Side-chain swaps in a minibinder against the Sm-like protein LSM36B

The target is the Sm-like protein LSM36B from Pentapetalae. Its binding site combines a largely hydrophobic face of a helix near the N-terminus, a strand near the C-terminus, and neighbouring strands and loops.

Target sequence: MSTAADKPSTTKTPADFLKSIRGRPVVVKLNSGVDYRGILACLDGYMNIAMEQTEEYVNGQLKNKYGDAFIRGNNVLYISTSKGTLAEGA

Starting 87-residue binder: SRMVKLKEFLELLLKELKKAQKKDPGDEYINELIKLLEEVIDKVKKGEIKNEPEYPEDFVKEDMSPENLMVFAYYVAMRALVKAAQQ

Co-folded model of the target and the binder:
């Protein structure tokens, strides 16, 4: 936050990178093994995830479609872009 | 697939980030993310962050796109820091 305390000279932070991928398709894997596929809308400071056009997959099978979804960070194992992580993704 | 704990998973991600860094040494996102992962790994070694949860080892692949690699690494590292701050 303060430039005086931390000396990374105006470099882009990893958080700036995540802002650049808002609006992109992502897969959110939960600790339970459930996947949510949808559009990344936002991450907050507690690593909670807001998604749009969200679909729930269990064991590779579509179980539900949601509109907007809010996923508690405590339940999240990881996020990835859908291009490289879907079991059915090519 | 083989499951690995947080520290080992971060080390796998770090290895791939360092490969990406060599291909694009001026990429500030990659450079700052390497620093972040190294910080989190050190905190796990010191017992300041618990070495959990477990992750599928095969999720970290040699051919991950740089975009996917960075999203992965950032989320896993930051979640570990946030979770440690909560307890």
């Amino acid at each position: 936050m303060s430039t005086a305390a931390d000396k990374p000279s105006t470099t882009k932070t990893p958080a700036d990178f995540l802002k650049s991928i808002r609006g992109r398709p992502v897969v959110v894997k939960l600790n339970s093994g459930v996947d949510y596929r949808g559009i990344l809308a936002c991450l907050d400071g507690y690593m909670n995830i807001a998604m749009e056009q969200t679909e729930e997959y269990v064991n590779g099978q579509l179980k539900n479609k949601y509109g907007d979804a809010f996923i508690r960070g405590n339940n999240v194992l990881y996020i990835s872009t859908s291009k490289g992580t879907l079991a059915e993704g090519a | 697939s083989r499951m690995v704990k947080l520290k080992e998973f971060l080390e796998l991600l770090l290895k791939e980030l360092k490969k990406a860094q060599k291909k694009d040494p001026g990429d500030e996102y990659i450079n700052e993310l390497i620093k972040l992962l190294e910080e989190v790994i050190d905190k796990v070694k010191k017992g300041e962050i618990k070495n959990e949860p477990e992750y599928p080892e095969d999720f970290v692949k040699e051919d991950m796109s740089p975009e996917n690699l960075m999203v992965f690494a950032y989320y896993v590292a930051m979640r570990a820091l946030v979770k440690a701050a909560q307890q």

All structures and outcomes here are computed predictions, with nothing measured at the bench. Each mutant is made from, and compared with, the best design so far, called the template.

1. Tyr75→Met replaces a ring on the binder's third helix that touches target Leu43, Met47, Ile49, Val76, Tyr78 and Ile79 and hydrogen-bonds to the Met47 backbone. The predicted result is a loss of binding relative to the template. The mutant has no reliable pose, but methionine probably cannot replace either the ring's packing or its hydrogen bond.

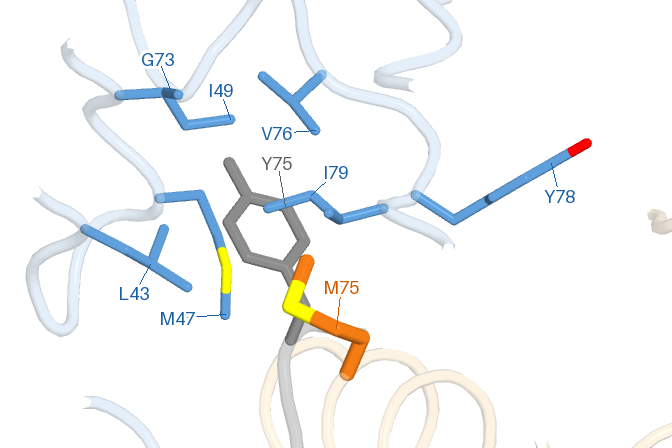
Tyr75→Met, with the old side chain gray, the new one orange, and target residues including Leu43, Met47 and Ile49 blue. In every panel, a dashed line is a polar contact in that particular model; the text counts only contacts that most of the models share.

2. Val71→Asp, also on the third helix, changes a residue nestled against target Phe17, Leu18, Ile21 and Ile79. Predicted affinity is severely compromised. No dependable binding mode emerges, likely because burying a carboxylate among hydrophobic side chains is costly.

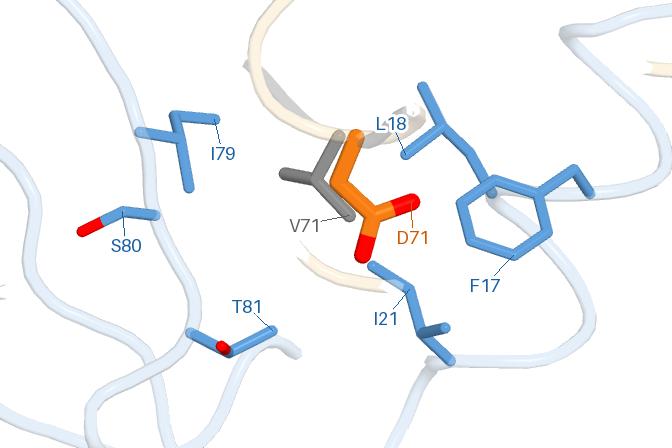
Val71→Asp laid onto the template's pose, beside target Phe17, Leu18, Ile21 and Ile79.

3. Arg79→Pro removes a third-helix side chain that hydrogen-bonds to the backbone of target Gly73 and touches Asn74. Introducing it decreases predicted affinity. The binder's placement becomes uncertain, plausibly because proline lacks an amide hydrogen and distorts the helix.

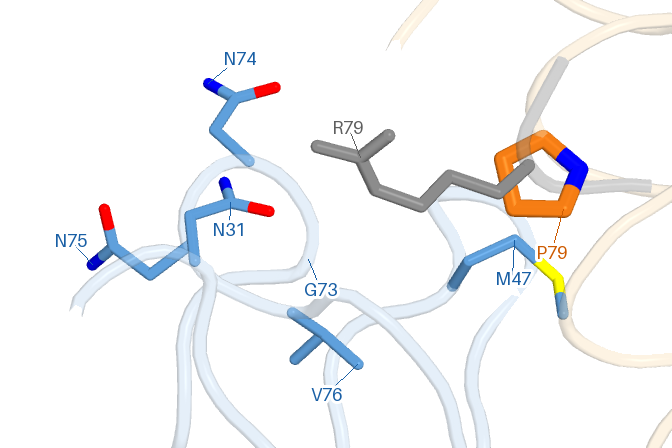
Arg79→Pro laid onto the template's pose, near target Gly73 and Asn74.

4. Arg79→Gly takes away the same arginine, with its contacts to target Gly73 and Asn74. Predicted binding after the swap is essentially unchanged, and the template stays. Glycine only grazes target Met47, so the arginine's contacts look dispensable, which points to backbone disruption as proline's problem.

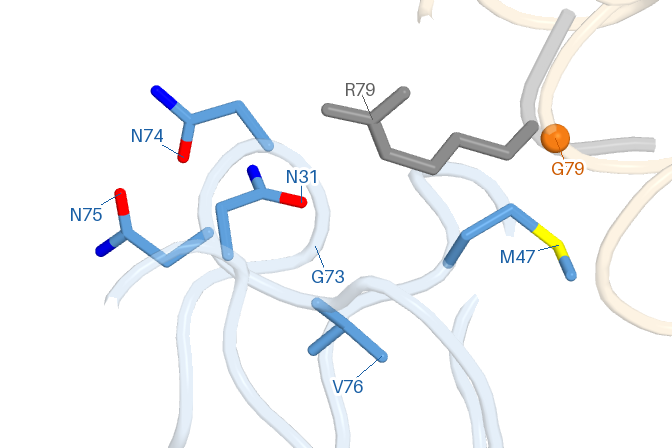
Arg79→Gly near target Met47, Gly73 and Asn74.

5. Asn68→Leu + Tyr75→Trp alters two third-helix residues that hydrogen-bond to the target backbone, at Thr81 and Met47 respectively. The computed result is a loss of binding against the template. No trustworthy pose is available. Lost hydrogen bonds or the bulkier indole could be responsible, but the pair does not separate them.

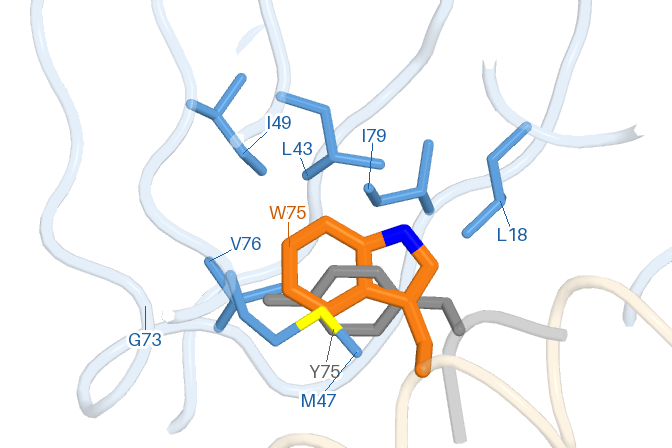
Tyr75→Trp among target Leu43, Met47, Ile49 and Val76.

6. Asn68→Ser shortens the side chain that bonds to the backbone of target Thr81. Modelled affinity is compromised. The complex is too uncertain to read contacts from, though serine may be too short to make that bond.

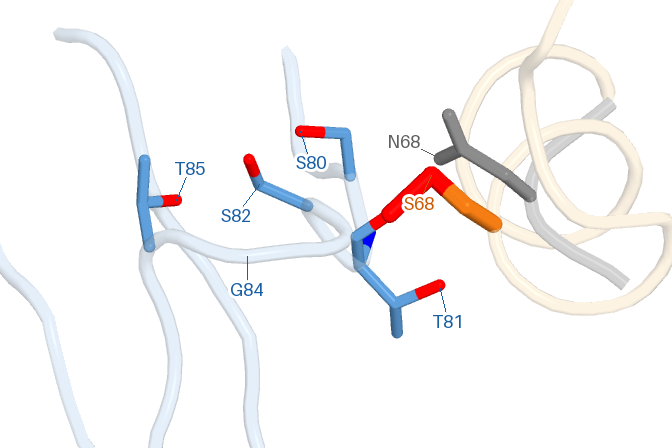
Asn68→Ser beside target Ser80 and Thr81.

7. Val71→Leu enlarges the residue facing target Phe17, Leu18, Ile21 and Ile79. Introducing it increases predicted affinity, and this mutant becomes the template. Leucine touches target Phe17, Ile79 and Ser80. Elsewhere, binder Tyr29 gains target Pro14, while binder Glu28 loses its hydrogen bond to the target Lys12 backbone. Unlike aspartate, leucine keeps the patch hydrophobic, and its reach and helix preference may suit the position better than valine's.

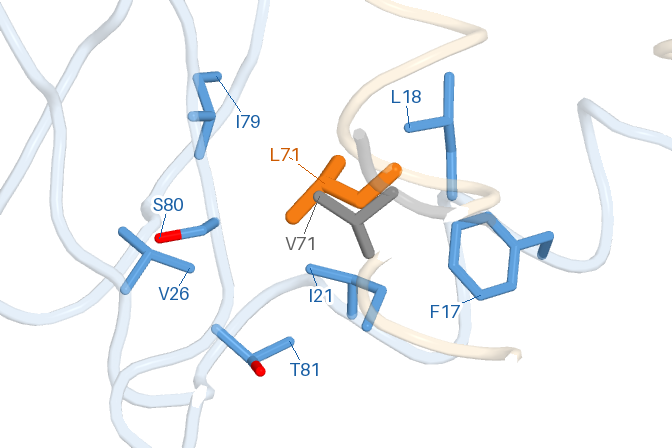
Val71→Leu with target Phe17, Ile79 and Ser80.

8. Asn68→Tyr puts a ring where asparagine touches target Ser80 and bonds to the Thr81 backbone. Predicted binding after the swap is sharply reduced. No convincing pose remains. Taken with serine, this suggests the position needs a polar group of just the right length.

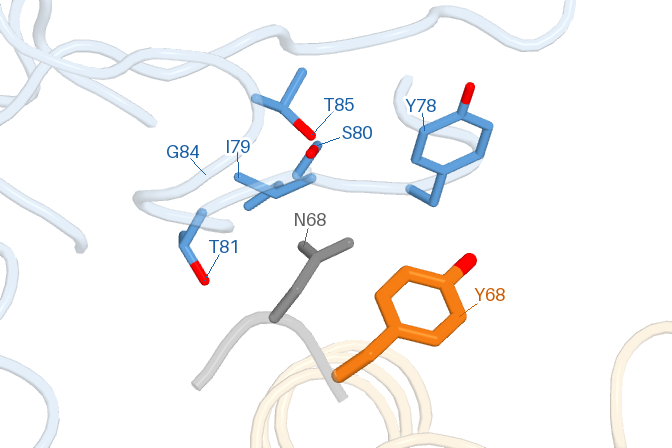
Asn68→Tyr near target Ile79, Ser80 and Thr81.

9. Gln86→Val changes a residue at the end of the third helix that only brushes target Tyr46. The predicted result is weaker binding than the template's. Valine makes no lasting target contact, and so small a contact change does not explain the loss.

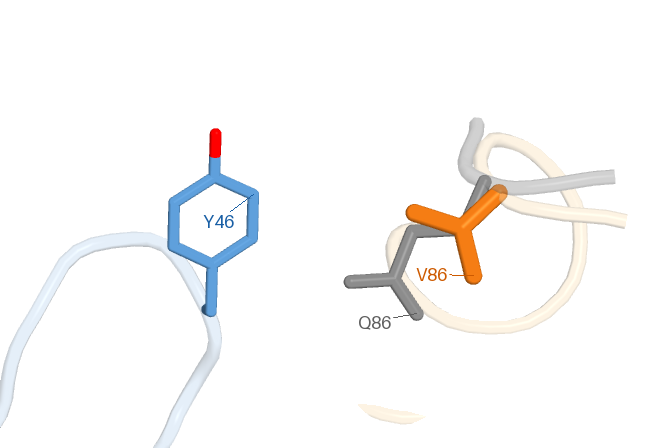
Gln86→Val with target Tyr46.

10. Leu33→His + Pro53→Gln changes a second-helix residue and a loop residue, neither in steady contact with the target in this template. Predicted affinity is greatly improved, and both swaps are carried forward. His33 rests against target Pro14 and Phe17, while Gln53 skims target Asn31 and Leu77. Binder Leu36, Tyr74 and Arg79 also pick up target Pro14, Ala15 and Met47 respectively, although binder Tyr29 loses some contact. The histidine ring may seat the second helix better, but neither swap can be credited alone.

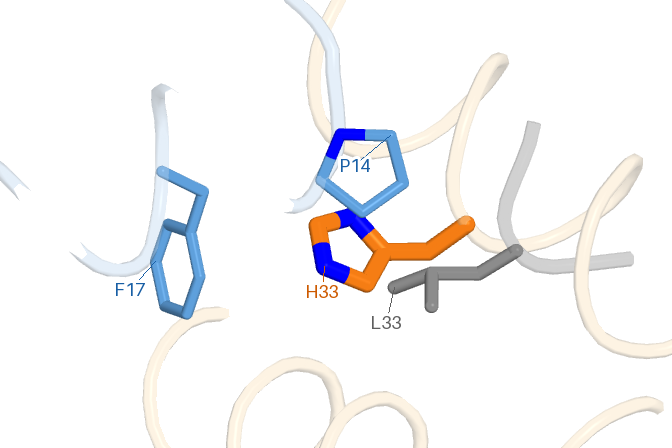
Leu33→His beside target Pro14 and Phe17.

11. Phe59→Ala trims a loop residue lying against target Leu77 and Tyr78. Introducing it greatly increases predicted affinity, making this the new template. Alanine still touches target Tyr78, binder Gln53 settles onto target Leu77, and binder Asn68 adds packing against target Thr81. The phenyl ring may have kept its neighbours from fitting closely along the strand.

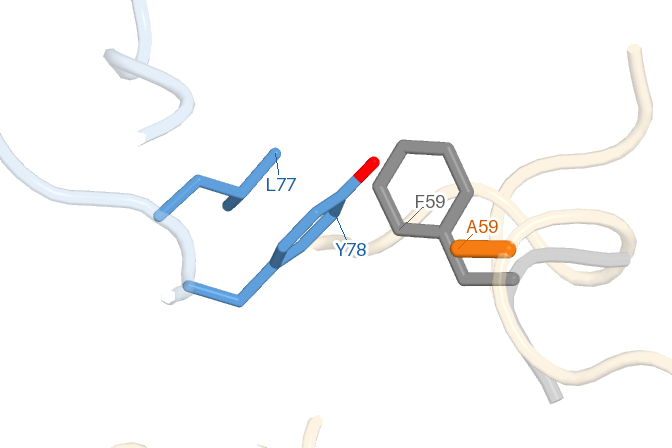
Phe59→Ala beside target Leu77 and Tyr78.

12. Phe72→His + Tyr75→Glu replaces two third-helix aromatics. The first touches target Tyr78 and Ser80, and the second fills the hydrophobic patch around target Leu43, Met47 and Ile49. Predicted binding after the pair is much reduced. His72 keeps the same partners, whereas Glu75 reaches only target Val76, Tyr78 and Ile79 and loses the Met47 backbone bond. A charge in place of tyrosine is the likelier culprit, though histidine may contribute.

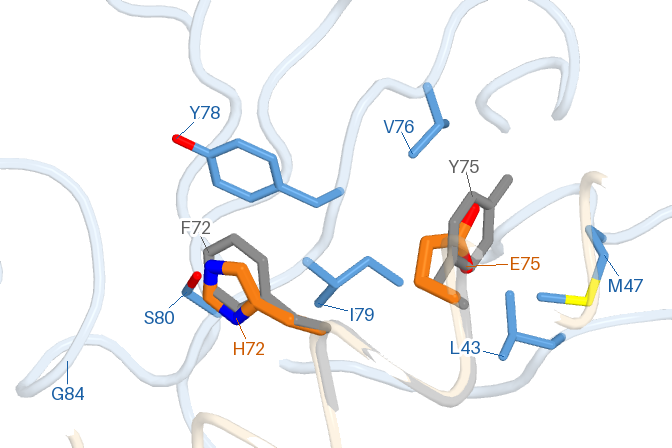
Phe72→His + Tyr75→Glu with target Leu43, Met47, Val76, Tyr78 and Ser80.

13. Lys23→Glu + Gln53→Thr changes a first-helix residue with no stable target contact and the loop glutamine, which now hydrogen-bonds to target Asn31 and touches Leu77. Predicted binding is on a par with the template, so neither swap is kept. Glu23 stays off the interface, and Thr53 only grazes target Leu77. The bond to Asn31 therefore seems nonessential, unless the swaps offset each other.

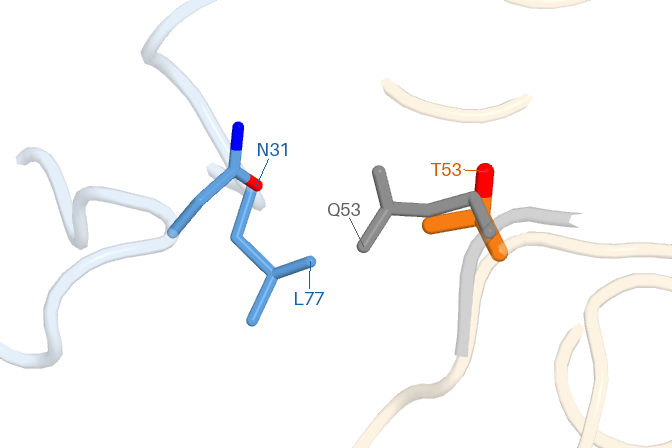
Gln53→Thr near target Asn31 and Leu77.

14. Glu67→Trp + Asn68→His alters third-helix neighbours. The glutamate touches target Phe17 and Ile21 and forms a salt bridge with Arg24, while the asparagine bonds to the target Thr81 backbone. Computed affinity is compromised. Trp67 lies against target Phe17, Ile21, Arg24 and Thr81, and His68 against target Ser80 and Thr81, but both polar links are gone. The earlier swaps at binder position 68 make the missing hydrogen bond a reasonable suspect, without clearing tryptophan.

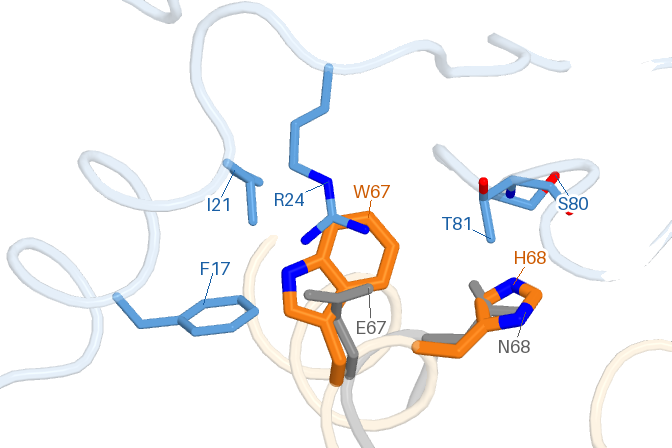
Glu67→Trp + Asn68→His with target Phe17, Ile21, Arg24, Ser80 and Thr81.

15. Glu67→Met changes only the glutamate paired with target Arg24. Introducing it leaves predicted affinity about the same, and the template stands. Methionine contacts target Phe17, Ile21, Arg24 and Thr81, so either the salt bridge is worth little or the added packing compensates.

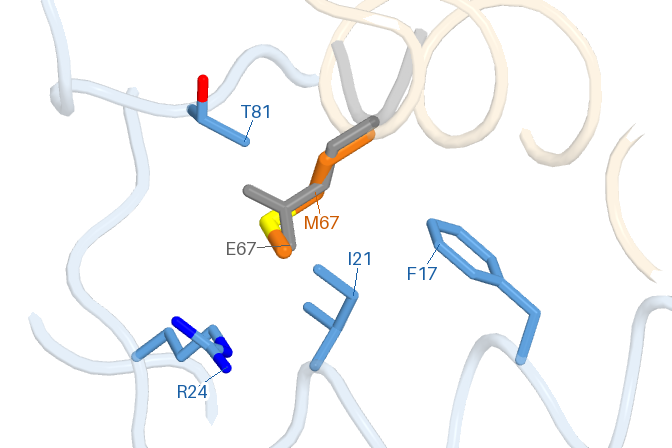
Glu67→Met with target Phe17, Ile21, Arg24 and Thr81.

16. Met78→Arg puts a charge at a third-helix position touching target Met47. Predicted binding after the swap is roughly unchanged, and it is not carried forward. Arginine keeps that contact, presumably through its aliphatic stem, while binder Val82 loses touch with target Met47.

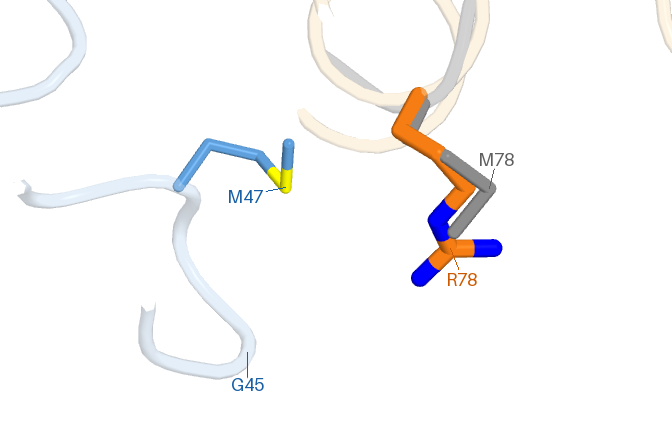
Met78→Arg near target Gly45 and Met47.

The best design overall is mutant 11, which carries Leu33→His + Pro53→Gln + Phe59→Ala + Val71→Leu. It has a confidently modelled interface and is predicted to bind far better than the start.

Final sequence: SRMVKLKEFLELLLKELKKAQKKDPGDEYINEHIKLLEEVIDKVKKGEIKNEQEYPEDAVKEDMSPENLMLFAYYVAMRALVKAAQQ

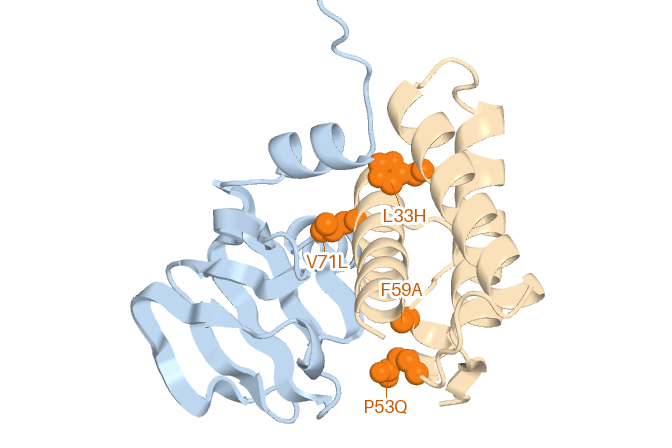
The final complex, with the target pale blue, the binder pale orange, and side chains that differ from the start as orange spheres.

For this target, the predictions favor an interface built around the binder's third helix. They prefer tyrosine at 75, which combines hydrophobic packing with a bond to the target Met47 backbone; leucine at 71, against target Ile79 and Ser80; and asparagine at 68, bonded to the target Thr81 backbone. Around that core they favor a small residue at binder position 59 and, as a pair, histidine at 33 against target Pro14 and Phe17 with glutamine at 53.

Other binder positions appear more forgiving, accepting methionine at 67, arginine at 78 or glycine at 79. The predictions argue against an acidic residue at 71 and probably at 75, a shorter or bulkier replacement at 68, a large ring at 59, proline at 79 and, for unclear reasons, valine at 86.